Designing a minibinder for a Chlamydia dehydrogenase

The target is a Glu/Leu/Phe/Val dehydrogenase family protein from Chlamydia.

Target sequence: MKYSLNFKEIKIDDYERVIEVTCSKVRLHAIIAIHQTAVGPALGGVRASLYSSFEDACTDALRLARGMTYKAIISNTGTGGGKSVIILPQDAPSLTEDMLRAFGQAVNALEGTYICAEDLGVSINDISIVAEETPYVCGIADVSGDPSIYTAHGGFLCIKETAKYLWGSSSLRGKKIAIQGIGSVGRRLLQSLFFEGAELYVADVLERAVQDAARLYGATIVPTEEIHALECDIFSPCARGNVIRKDNLADLNCKAIVGVANNQLEDSSAGMMLHERGILYGPDYLVNAGGLLNVAAAIEGRVYAPKEVLLKVEELPIVLSKLYNQSKTTGKDLVALSDSFVEDKLLAYTS

Starting binder: MFDLDDLLDDFFDLEDFFFDFDDDDDDDDYDVSRRRKEALRRIKQFIKELLDELAETGDGSSPEAQDIIEQIEELLDTLADWKFFLKRKRRR

All structures and binding effects described here come from computation, not from experiment.

The first variant makes three mutations in the binder: V32→L, R35→K and F84→Y. In helix 2, V32 grazes target residues 195 to 197, while R35 lies against the target's F194 and G197 and hydrogen-bonds to the backbone of F194 and A198. In helix 3, F84 rests on target L310. The variant ranks lower. L32 settles against target E196 and G197, but K35 only brushes F194, and Y84 finds no stable partner. Lysine may be a poor substitute for arginine's broad, hydrogen-bonding tip. The starting design remains the incumbent, our best so far.

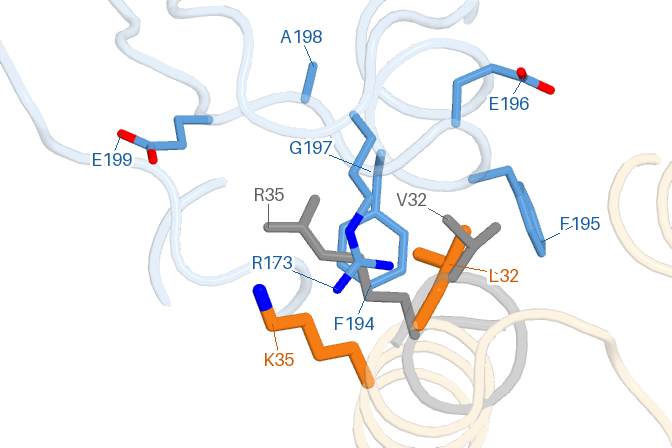
V32→L and R35→K near target F194, E196 and G197, with old side chains in gray, new ones in orange and target residues in blue. These views use one predicted model apiece and draw its polar contacts as dashes; the discussion ignores those that don't recur across predictions.

Next come R35→Q, at that same backbone contact, and R88→K, where the binder's helix 3 meets target L310. Predicted affinity is far lower. No reliable binding arrangement emerges, so we have no new contacts to read. Glutamine is shorter than arginine and uncharged, and may fail to hold the target's backbone, though K88 could also contribute.

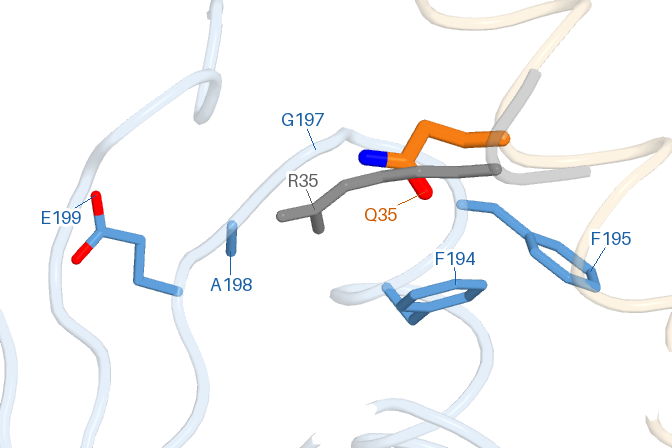
R35→Q beside target F194, G197 and A198.

Now we try E74→P, D77→L and D81→E, all in helix 3. E74 touches target R187 and forms a salt bridge with R208, D77 skims R188, and D81 pairs with R188 while resting on I149. The predicted effect is strongly negative, and the binder cannot be placed with confidence. Proline tends to disrupt helices and here also removes a charge partner, making it a plausible cause.

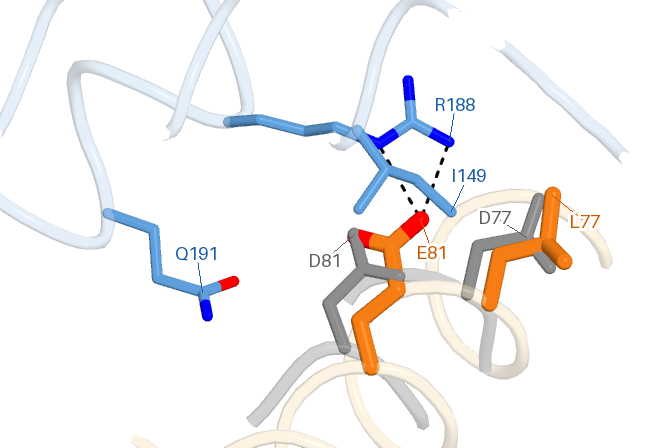
D81→E and D77→L near target I149, R188 and Q191.

Staying in helix 3, we combine L75→R, D81→S and F85→A. L75 has only slight contact with target L216, D81 holds its salt bridge to R188, and F85 sits against I149 and H153. This set is predicted to diminish binding. R75 gains a salt bridge with target D212 and S81 a hydrogen bond to Q191, but A85 makes no lasting contact, and binder E74 lets go of R208. The new polar contacts apparently cannot repay the lost nonpolar surface and charge pairs.

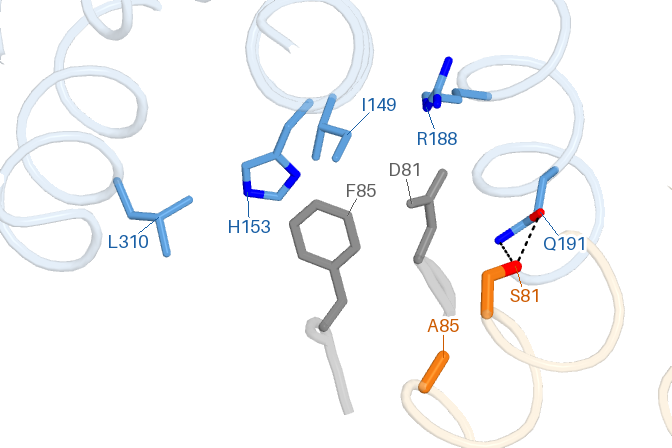
D81→S and F85→A with target I149, H153, R188 and Q191.

The next variant pairs D77→Q, at the fringe of target R188, with F85→M, over target I149 and H153. It ranks higher and becomes the incumbent, carrying both mutations forward. Q77 is as peripheral as the aspartate was, while M85 keeps both of the ring's partners and adds target L310. A flexible, nonpolar methionine probably fits this patch well, although the two mutations are not tested separately.

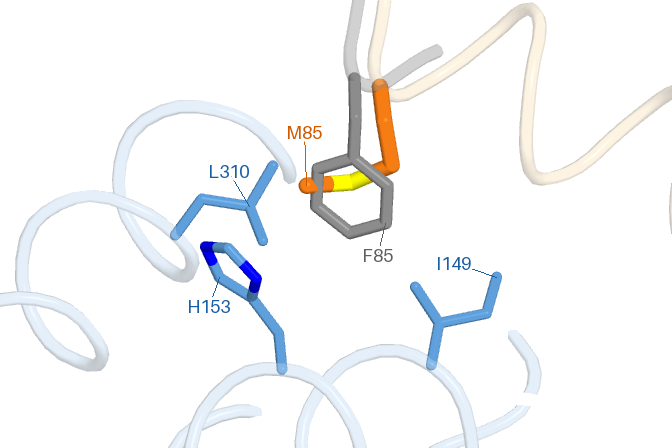
F85→M among target I149, H153 and L310.

On this background we make T78→S and R88→F. T78 lightly touches target Q191 and Y217, and R88 leans on L310. Predicted affinity is essentially unchanged, so the incumbent stays. S78 remains marginal, and F88 lies against target K307 and L310. Perhaps a ring can supply the packing that arginine provides, without any need for the charge.

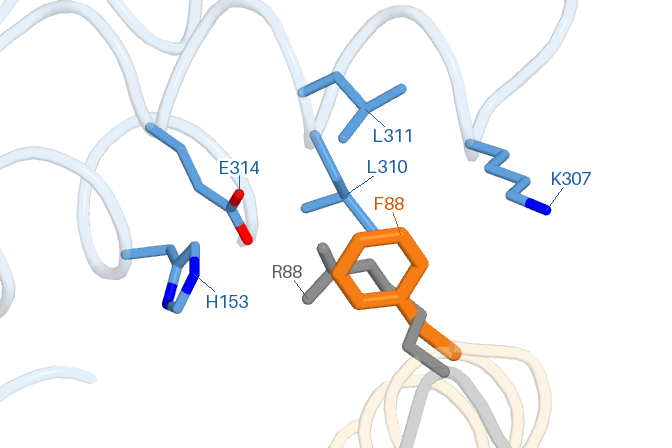
R88→F beside target K307 and L310.

Consider R35→K, R42→M and Q77→M. R35 grips the target backbone at F194 and A198, R42 lies against target L216 and hydrogen-bonds to its backbone, and Q77 brushes R188. Together they are predicted to diminish binding sharply. The binder shifts, with K35 on target F194, M42 on R215 and L216, and M77 on I149. Both arginines' backbone hydrogen bonds are gone, which suggests that packing alone does not replace them.

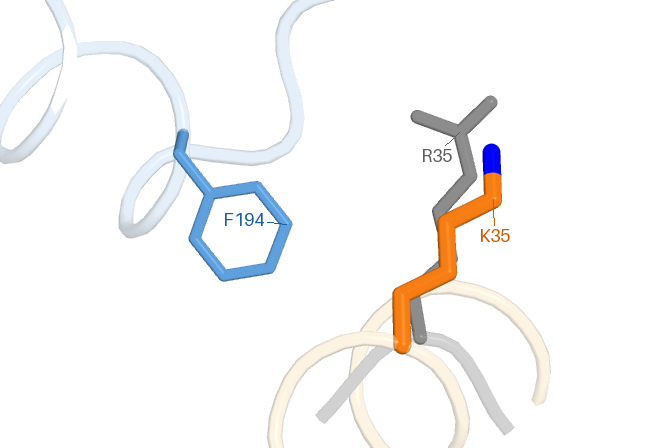
R35→K beside target F194, with the old binder overlaid on the new pose.

Another variant brings D31→E, I43→M and F84→L. In helix 2, D31 just reaches target R173 and I43 contacts L216. F84, in the current incumbent, covers target I149 and P306. Here the predicted effect is negative. M43 keeps L216, but E31 and L84 have no consistent partners. The binder moves, losing the hydrogen bond from its R42 and the salt bridge from its D81. Leucine may be too small to span the surface that the ring covers.

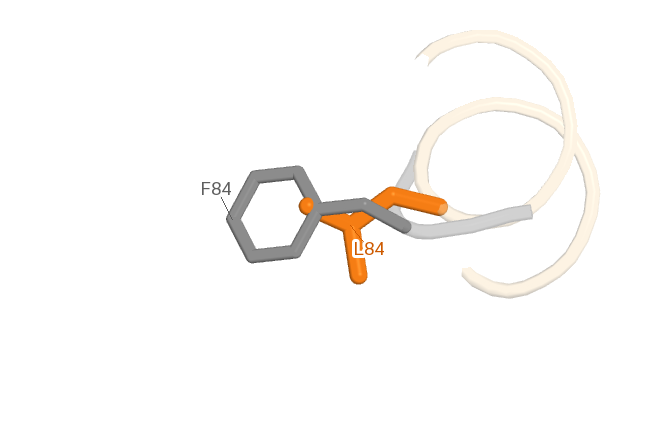
F84→L, with the old binder overlaid on the new pose and no target residue near enough to draw.

We turn to R35→F, E70→R and Q71→N. R35 is our backbone contact at target F194 and A198, while in helix 3, E70 grazes target R208 and Q71 rests against it. This variant ranks far lower. In a shifted pose, F35 meets target R173 and G197 but has no side-chain hydrogen bonds to offer. R70 puts a positive charge near R208, and N71 only skims R208 and D212. Lost hydrogen bonds and charge repulsion could both be at work.

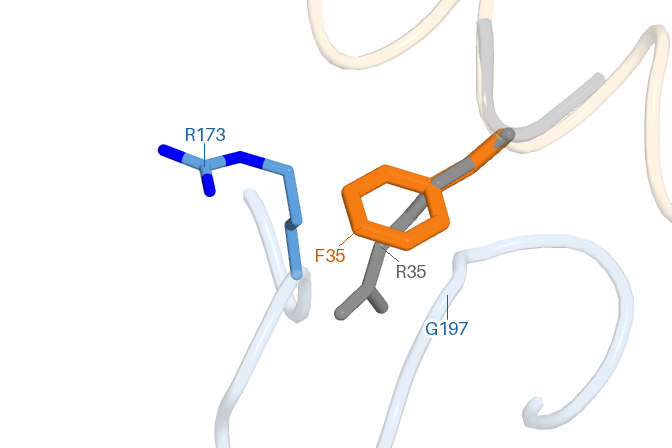
R35→F near target R173 and G197, with the old binder overlaid on the new pose.

Then we have R42→E, F46→Q and R92→K. R42 bonds to the backbone of target L216, F46 lies across D212 and R215, and the terminal R92 forms a salt bridge with E314. Predicted affinity is much lower, with no dependable pose to inspect. Glutamate cannot donate a hydrogen bond to a backbone carbonyl as arginine can, and glutamine offers less nonpolar surface than phenylalanine. Either might matter.

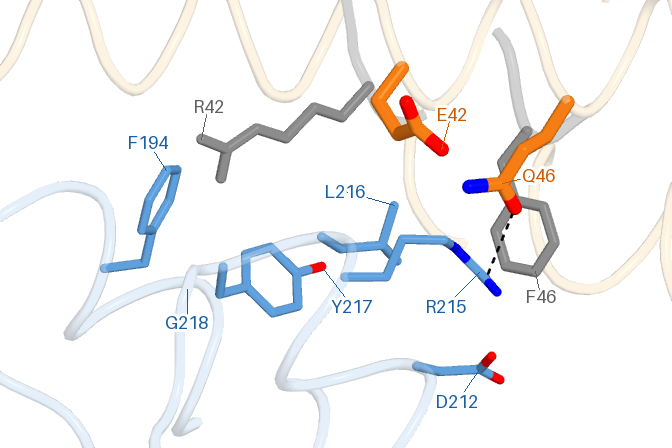
R42→E and F46→Q near target D212, R215 and L216.

In helix 2 we try V32→I and R36→N. V32 sits at the edge of target R173 and F195, and R36 lies against F195. The pair ranks far below the incumbent. N36 still touches F195, while I32 has no settled contact. Farther off, binder F84 loses target I149 and P306, and M85 loses L310. The local contacts do not explain so large a drop, though asparagine's poor fit to helices may play a part.

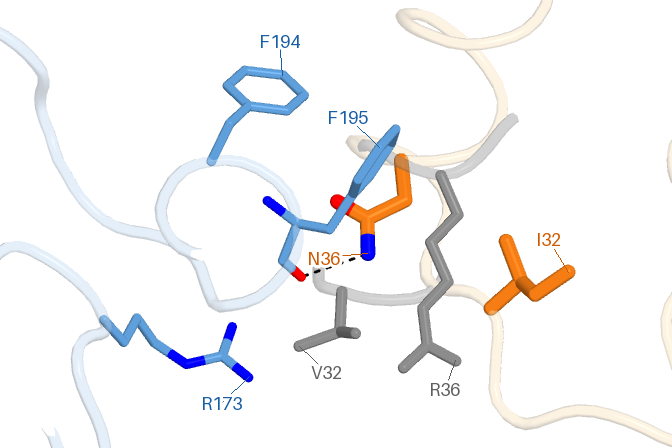
R36→N and V32→I near target R173, F194 and F195.

Next are R42→P, F46→K and F84→L. The original residues contact the target at L216, at D212 and R215, and at I149 and P306, respectively. The predicted effect is heavily negative, and the binder's placement is uncertain. Proline removes the arginine's hydrogen bond and probably distorts helix 2, while lysine could be repelled by target R215.

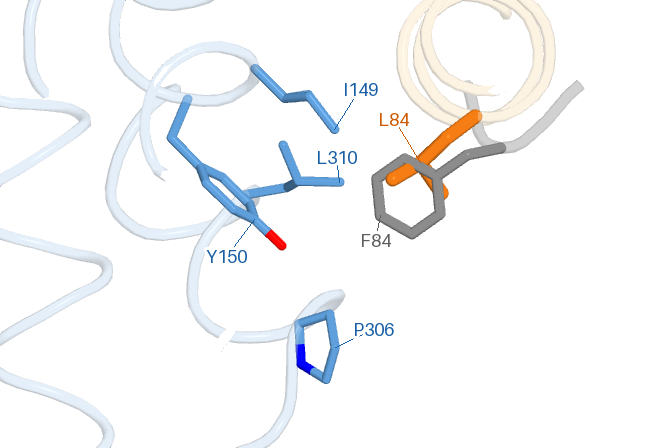
F84→L near target I149, Y150, P306 and L310, with the variant overlaid on the incumbent's pose.

Now take R36→Q, F46→L and Q71→H. R36 rests on target F195, F46 on D212 and R215, and Q71 on R208. This combination is predicted to boost binding, and it becomes the incumbent. Q36 keeps F195, and L46 keeps R215 while giving up D212. H71 lies against both R208 and D212 and hydrogen-bonds to D212. Histidine may suit that acidic residue better than a nonpolar ring does, and glutamine favors helices more than asparagine. Still, no single mutation can be given the credit.

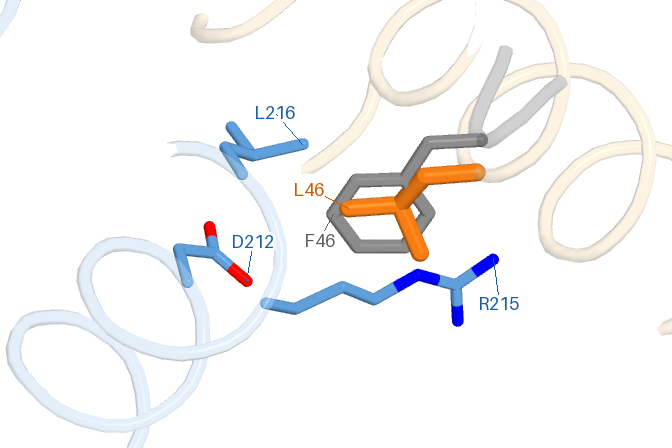
F46→L beside target D212, R215 and L216.

That variant is the best overall. It carries R36→Q, F46→L, Q71→H, D77→Q and F85→M, ranks far higher than the start, and has a confidently predicted interface.

Final binder: MFDLDDLLDDFFDLEDFFFDFDDDDDDDDYDVSRRQKEALRRIKQLIKELLDELAETGDGSSPEAQDIIEHIEELLQTLADWKFMLKRKRRR

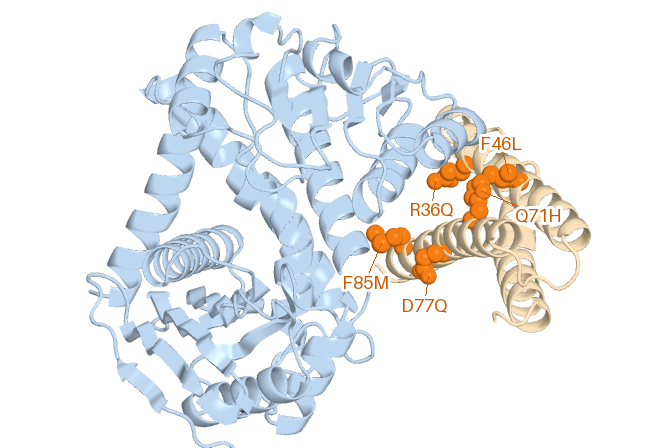
The final complex, with the target in pale blue, the binder in pale orange and the side chains that differ from the start as orange spheres.

So what does this target want? Since the mutations come in groups, we are reading patterns. The predictions favor arginines at binder positions 35 and 42, where they hydrogen-bond to the target backbone at F194, A198 and L216. Every variant that replaces either one ranks lower. Between them, binder Q36 and A39 lie against target F195, joined by W82 from helix 3.

On the target patch formed by I149, Y150, H153, P306 and L310, the predictions favor substantial nonpolar side chains: phenylalanine at binder position 84 and methionine at 85. Position 88 appears to accept arginine or phenylalanine. Near target R208, D212 and R215, they favor leucine at binder position 46 and histidine at 71. The favored design also meets target arginines with acids, pairing binder D29 and D31 with R173, E49 with R215, E74 with R208, and D81 with R188.

The predictions weigh against prolines in the contact helices, positive charges beside the target's arginines, asparagine at binder position 36, tyrosine or leucine at 84, and alanine at 85.